# Varying a nanobody against a bacterial thioesterase domain-containing protein

Target, a bacterial thioesterase domain-containing protein: MPCIKPPLSPFGAFVGVTIDDYAEGKATCSIVLKDCHLNNGGRVHGGVLSSLADTAAGAAVRSVRPEHTFAATTDLSISFLRPPTGDKLTAVAEVFHAGKQLYRVEINIFSKNKLVAKSEATFMIVEAMIPPR

Starting nanobody, numbered sequentially rather than by an antibody scheme: EVQLVESGGGVVQPGGSLRLSCAASGFTFRIFLMYWYRQAAGIERELIASILGNGDGFYVDSVKGRFTISRDNSENTMYLQMNSLRAEDTGLYYCATKLIRGGRAQTVWGQGTLVTVSS

The predicted pose of the binder on its target:
């Protein structure tokens, strides 16, 4: 049976996110860090971590959302716990609540096997729009 | 449905080694974060190690350097290599994971395998 990865958004591709795997309300995404990911102080920019978290959460939701729907992020919170020290970030996303209209996702981001950021996201499930007239 | 079955427990001398296995079925094993817990008599279960789908492992301080968690995604099996065993490692060892049931994440447990480190 084919396992079809969700399309990576143009912004996800620009940032360098890879969707490594997803199924059953879970996803793993990664970024290989480059100089363009750094802030002016030489640390990984918080926007990189936020982009990785949102992408991983979206993939996890896509793996379990109903057909003929799409999901839009309504809230993303992130706590930056440690500066990343490796050359790669790995995000693991897990849907922990799948209601009728709201899905809630926990995301953990690791560098060198240490938790560097923790995030939570909420998605609204929207029925596919009626085609344009 | 979902099953987790531990094996490999037994009686061992202090300083000895054991390898535990957890055979998993009923879910897409390769993406799931997997856990080893242990329970000594009269104490609540404690997390001792976890492993991401990609094989990256995490340990509590009391087992770090002595225990190694691993997985074989092609065989849907997780392992715990336990070296330099001590009396305080005695207990019932469980594998676990989290899955969505009724729209909510719930922990699923195996039946456990007993490890006894006799002095």
């Amino acid at each position: 049976m084919p396992c079809i990865k969700p399309p990576l958004s143009p912004f996800g591709a620009f940032v360098g996110v890879t969707i490594d795997d997803y199924a059953e309300g879970k996803a793993t995404c990664s970024i290989v860090l480059k100089d363009c990911h750094l802030n002016n102080g030489g640390r990984v920019h918080g926007g990189v971590l936020s982009s990785l978290a949102d992408t991983a959460a979206g993939a996890a939701v896509r793996s379990v959302r109903p057909e003929h729907t799409f999901a839009a992020t309504t809230d993303l919170s992130i706590s930056f716990l440690r500066p990343p020290t490796g050359d790669k970030l790995t995000a693991v996303a897990e849907v922990f609540h799948a209601g009728k209209q709201l899905y809630r996702v926990e995301i953990n981001i690791f560098s060198k096997n240490k938790l560097v950021a923790k995030s939570e996201a909420t998605f609204m499930i929207v029925e596919a729009m009626i085609p344009p007239r | 449905e979902v099953q987790l079955v531990e094996s490999g427990g037994g009686v061992v001398q202090p300083g000895g080694s054991l390898r535990l296995s957890c055979a998993a079925s009923g879910f897409t094993f390769r993406i799931f974060l997997m856990y080893w817990y242990r329970q000594a008599a009269g104490i609540e279960r404690e997390l001792i190690a976890s492993i991401l789908g990609n094989g990256d492992g995490f340990y509590v301080d009391s087992v770090k350097g002595r225990f190694t968690i691993s997985r074989d995604n092609s065989e849907n099996t997780m392992y715990l290599q336990m070296n330099s065993l001590r009396a305080e490692d005695t207990g019932l060892y469980y594998c676990a994971t989290k899955l969505i049931r009724g729209g909510r994440a719930q922990t699923v447990w195996g039946q456990g395998t007993l490890v006894t480190v006799s002095s």

All structures and outcomes described here were computed, not measured.

## Trial 1: K98→Q/R104→H

In the binder's CDR3, K98 made a backbone hydrogen bond with target K26, while R104 grazed target F96 and H97. Predicted affinity was far lower than for the starting design, which remained the current lead. The variant could not be placed reliably, and neither substitution could be blamed individually.

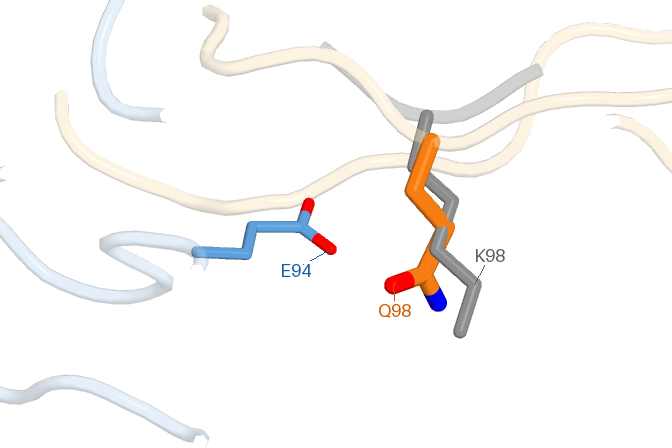
K98→Q near target E94, with the old side chain gray, the new one orange and the target blue. The close-ups each come from a single predicted structure, whose polar contacts are dashed; some don't hold up in repeat predictions, and the text doesn't count them.

## Trial 2: F58→Q

F58 in CDR2 rested against target F110 and N113. When F58→Q was made, computed affinity fell steeply. No dependable binding mode emerged, plausibly because a polar amide could not replace an aromatic ring against target F110.

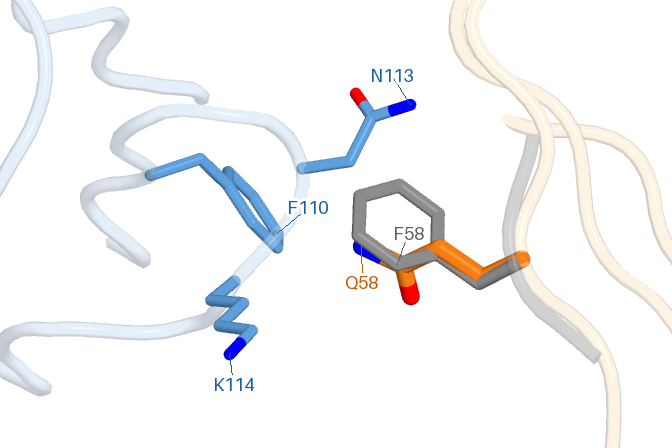
F58→Q beside target F110, N113 and K114.

## Trial 3: F58→T

The same binder ring, lying against target F110 and N113, was exchanged for threonine. This variant was predicted to bind far less avidly than the current lead. Its placement was also uncertain, and the two results suggested that this patch needed a large hydrophobic partner.

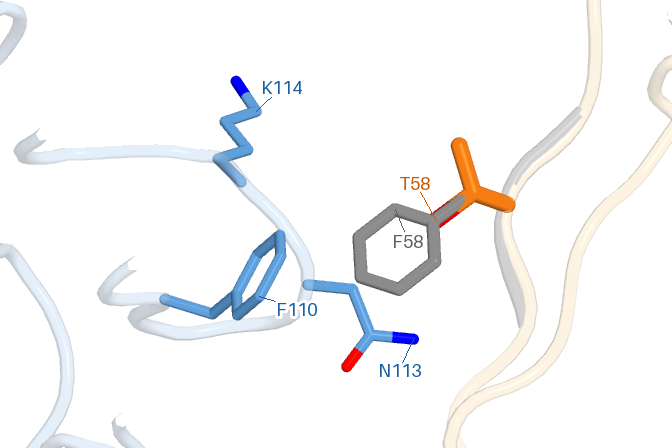
F58→T overlaid on the earlier design's pose, beside target F110, N113 and K114.

## Trial 4: L33→T/D56→Y

L33 in CDR1 scarcely reached target E94, and D56 in CDR2 touched target N113. Binding was expected to be stronger for this variant, which became the current lead. T33 hydrogen-bonded to target E94, while Y56 spread across target F110, K112 and N113. Either a hydroxyl partner for the carboxylate or broader aromatic packing could have explained the gain.

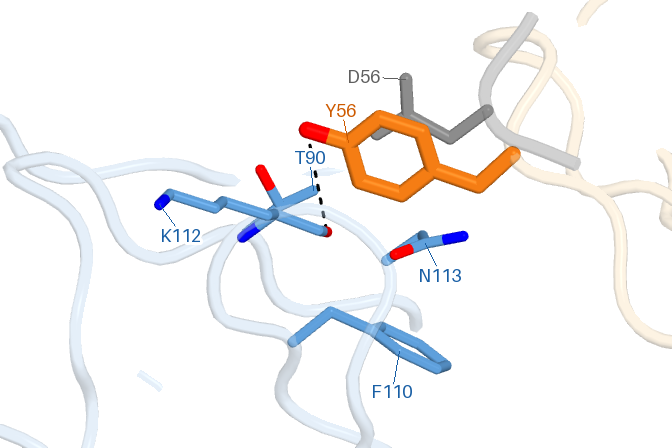
D56→Y with target T90, F110, K112 and N113.

## Trial 5: F32→M/G103→K

F32 in CDR1 lay against target E24 and K26, and G103 in CDR3 paired backbones with target A98. The substitutions reduced predicted affinity and were dropped. M32 lost contact with target E24, and the bond from binder T33 to target E94 disappeared. K103 kept the backbone pairing and added packing against target A98, so disruption around CDR1 seemed likelier, although neither substitution was isolated.

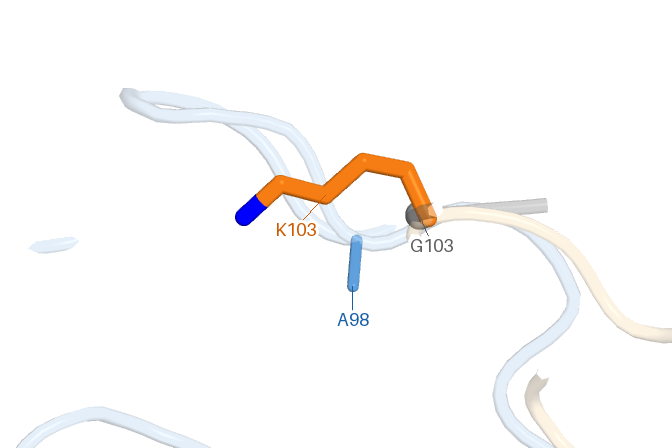
G103→K next to target A98.

## Trial 6: T33→K

The binder's T33 hydrogen-bonded to target E94. With T33→K, modelled binding weakened drastically, and no trustworthy complex was obtained. Although lysine could complement the glutamate's charge, it was probably too long for a site that suited threonine.

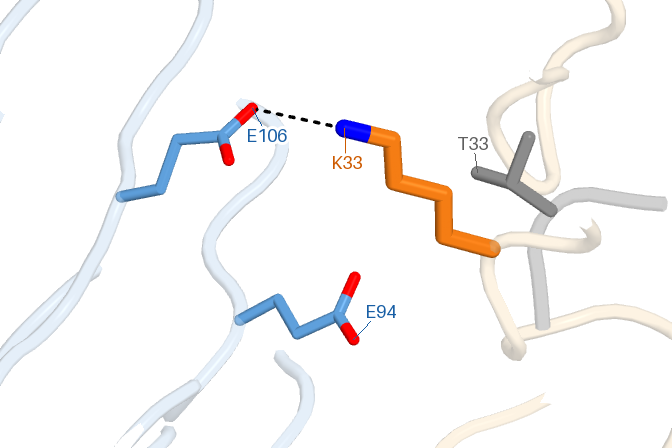
T33→K with target E94 and E106.

## Trial 7: T28→V

The binder's T28, in CDR1, touched target A23 and made both backbone and side-chain hydrogen bonds with target E24. The variant's predicted affinity was lower than the current lead's. Valine, similar in shape, nestled against both residues and kept the backbone bond, pointing to the lost hydroxyl bond as the likely cost.

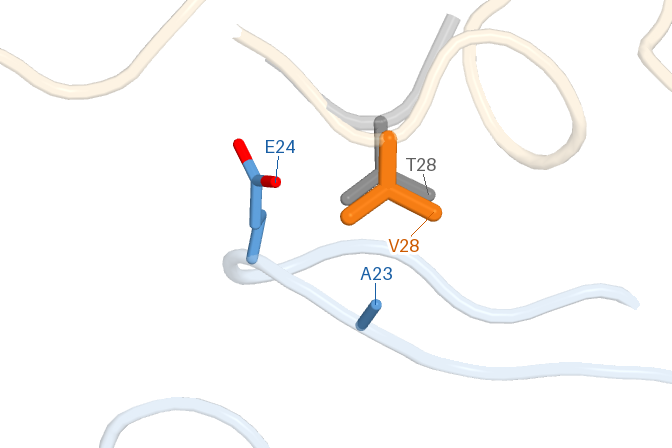
Binder T28→V beside target A23 and E24.

## Trial 8: R30→N/A105→V

R30 in CDR1 formed a salt bridge with target D21, while A105 in CDR3 sat against target F96 and paired with its backbone. Once both were replaced, computed affinity plunged, and the binding geometry became uncertain. The lost charge, crowding beside the backbone pairing, or both could have been responsible.

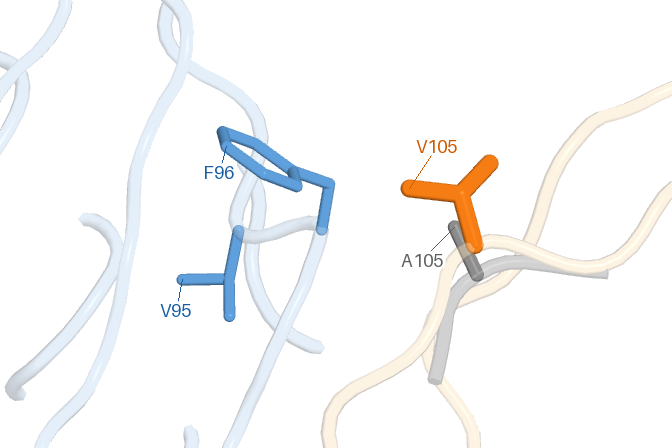
A105→V overlaid on the earlier design's pose, near target V95 and F96.

## Trial 9: I31→V/G57→A

I31 in CDR1 contacted target D21, K26 and A27, and G57 in CDR2 brushed target N113. The variant was predicted to bind less avidly than the current lead. V31 traded target A27 for Y22 and A23, A57 made a backbone hydrogen bond with target N113, and binder R30 added packing against target D21. These contacts did not readily explain the decline.

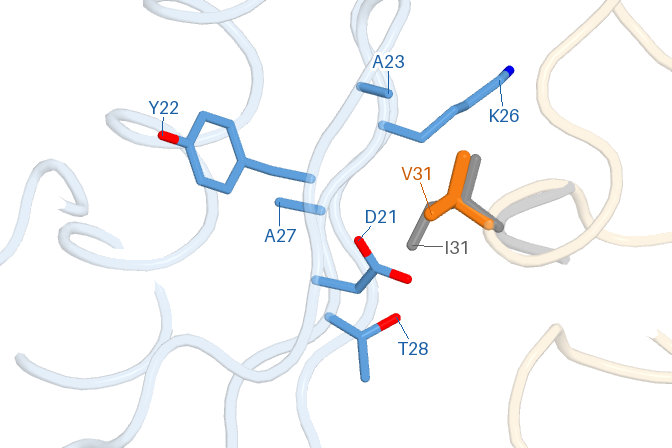
I31→V among target D21, Y22, A23, K26 and A27.

## Trial 10: F32→R/K98→F

The binder's F32 leaned on target E24 and K26, and its K98 had a backbone hydrogen bond with that same lysine. Binding was expected to be far weaker than the current lead's. The model offered no reliable arrangement, so the cause stayed open; repulsion between R32 and target K26 was one possibility.

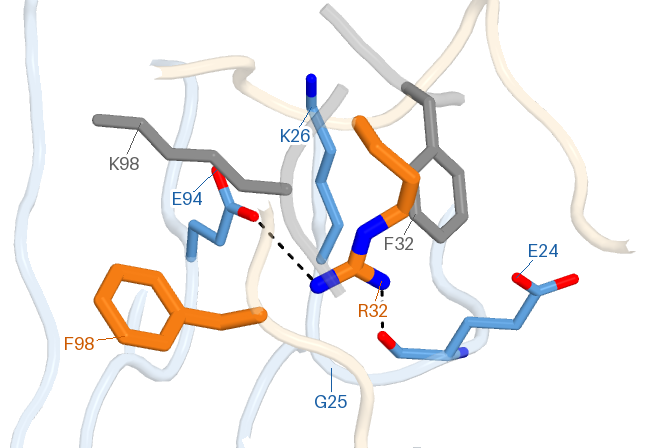
F32→R/K98→F with target E24, G25, K26 and E94.

## Trial 11: I31→V

The binder's I31, touching target D21, K26 and A27, was now shortened on its own. The substitution reduced predicted affinity, so G57→A was not needed to explain trial 9. V31 again lost target A27. New packing of V31 against target Y22, and of binder R30 against target D21, apparently did not compensate for the shorter reach.

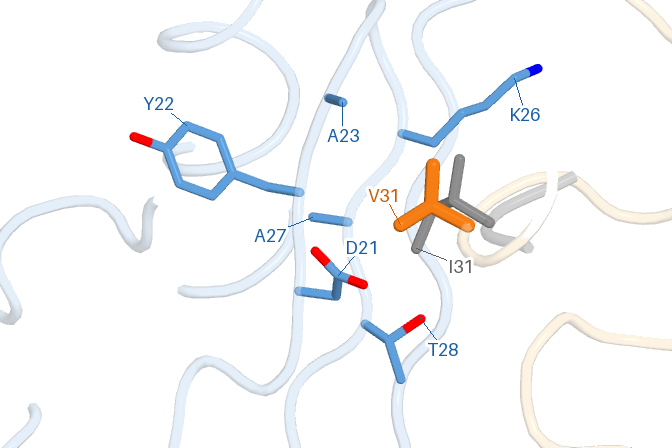
I31→V surrounded by target D21, Y22, A23, K26 and A27.

## Trial 12: L52→I

L52 in CDR2 covered target V92 and F110, hydrophobic residues on the target's strands. With L52→I, modelled binding improved, and the variant became the current lead. I52 had the same partners, so the contacts alone gave no explanation; branching nearer the backbone may have fitted the patch more snugly.

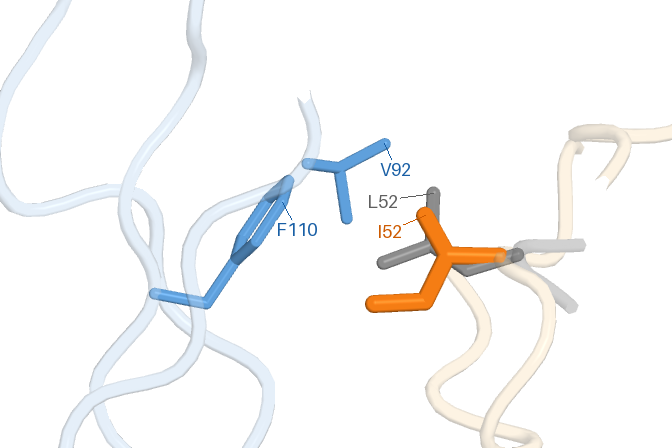
L52→I against target V92 and F110.

## Trial 13: K98→H/I100→V

In CDR3, K98 made its backbone hydrogen bond with target K26, and I100 rested on target V95 and F96. Predicted affinity was lower than the current lead's. H98 preserved the bond, whereas V100 no longer reached target F96. Reduced hydrophobic bulk was a plausible cause, though losing the lysine's charge could also have mattered.

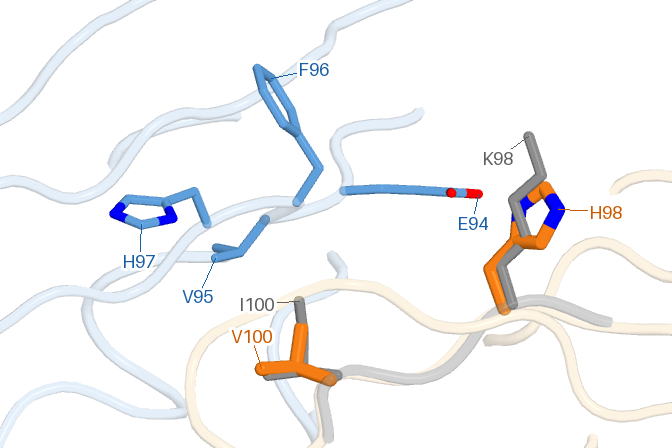
K98→H/I100→V near target E94, V95, F96 and H97.

## Trial 14: Y56→D

The binder's Y56, spanning target F110, K112 and N113, was returned to aspartate. Computed affinity was roughly preserved, and the current lead kept its tyrosine. D56 touched only target N113, while binder I31 picked up target Y22. The ring's wider contacts thus seemed dispensable, suggesting that L33→T had supplied most of the gain in trial 4.

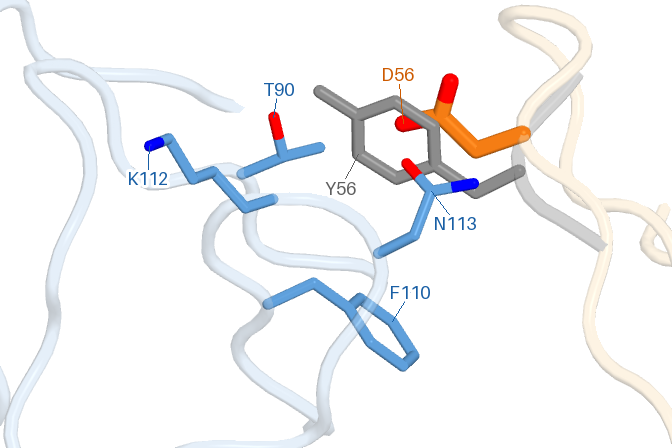
Y56→D with target T90, F110, K112 and N113.

## Trial 15: G103→N

The binder's G103 shared a backbone-to-backbone hydrogen bond with target A98. The G103→N variant was predicted to bind about as well as the current lead and was not adopted. N103 kept that bond and added a backbone hydrogen bond with target H97, but binder I100 lost target F96, perhaps offsetting the gain.

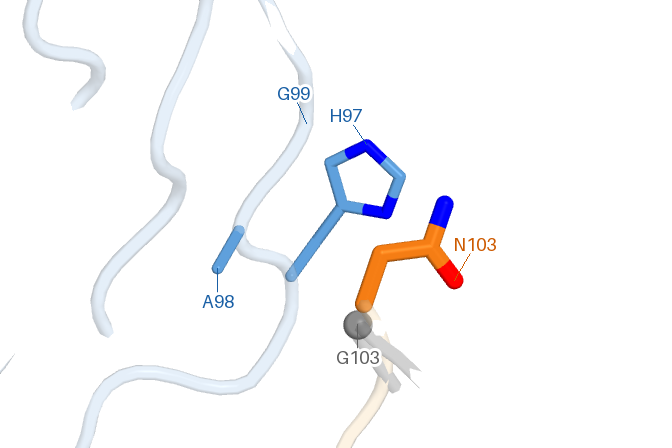
G103→N beside target H97, A98 and G99.

## Trial 16: F32→H

The ring of binder F32 lay along target E24 and K26. For F32→H, expected binding was on par with the current lead's, and phenylalanine stayed. Histidine maintained both contacts, suggesting that a flat ring sufficed here even when it was more polar.

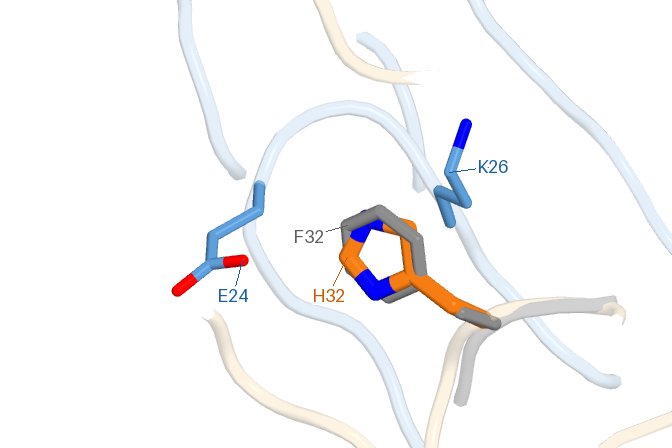
F32→H alongside target E24 and K26.

## Trial 17: I100→L

I100 in CDR3 sat against target V95 and F96. The I100→L substitution enhanced predicted affinity and was carried into the current lead. L100 kept target V95 and exchanged F96 for V64, on a target helix. Branching farther from the backbone probably let it bridge the hydrophobic surfaces of strand and helix.

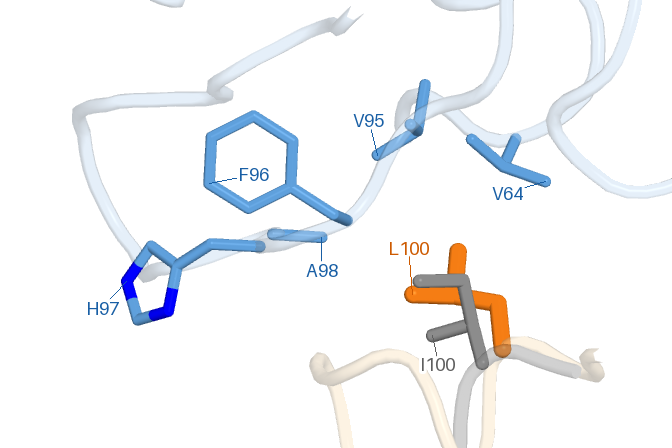
I100→L with target V64, V95, F96, H97 and A98.

## Trial 18: I31→Q

The binder's I31 was tucked against target D21, K26 and A27. With I31→Q, modelled binding weakened severely, leaving no credible placement. Together with the valine result, this suggested a site needing enough nonpolar bulk, despite its charged neighbours.

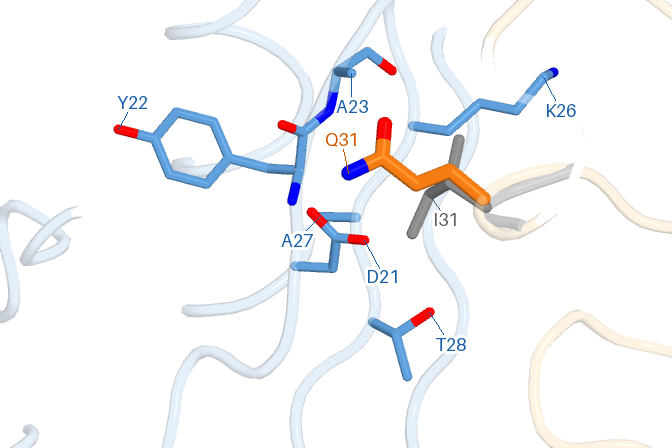
I31→Q overlaid on the earlier design's pose, among target D21, Y22, A23, K26 and A27.

## The final design and what the target favored

The best design carried L33→T/L52→I/D56→Y/I100→L. It was predicted to bind far better than the start, with a confidently modelled interface.

Final sequence: EVQLVESGGGVVQPGGSLRLSCAASGFTFRIFTMYWYRQAAGIERELIASIIGNGYGFYVDSVKGRFTISRDNSENTMYLQMNSLRAEDTGLYYCATKLLRGGRAQTVWGQGTLVTVSS

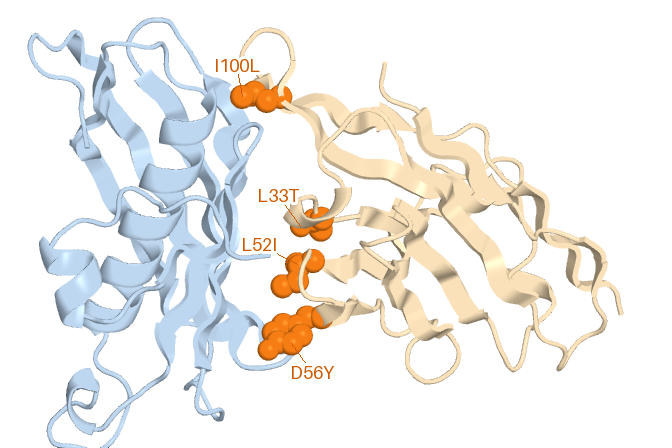
The final complex, with the target pale blue, the binder pale orange and side chains that differ from the start as orange spheres.

The predictions favored well-fitted hydrophobic side chains on the binder: I31 reaching target A27, I52 and F58 around target F110, and L100 against target V64 and V95. They also favored threonines at binder positions 28 and 33, hydrogen-bonded to target E24 and E94. The binder's R30 salt bridge and its backbone bonds at K98 and A105 seemed worth preserving, although those residues were only changed alongside others.

The binder tolerated histidine at 32, aspartate at 56 and asparagine at 103, and extra contacts did not reliably raise predicted affinity. The predictions argued against shortening I31, making position 31 or 58 polar, removing the hydroxyl at 28, or placing lysine at 33 merely to match a charge.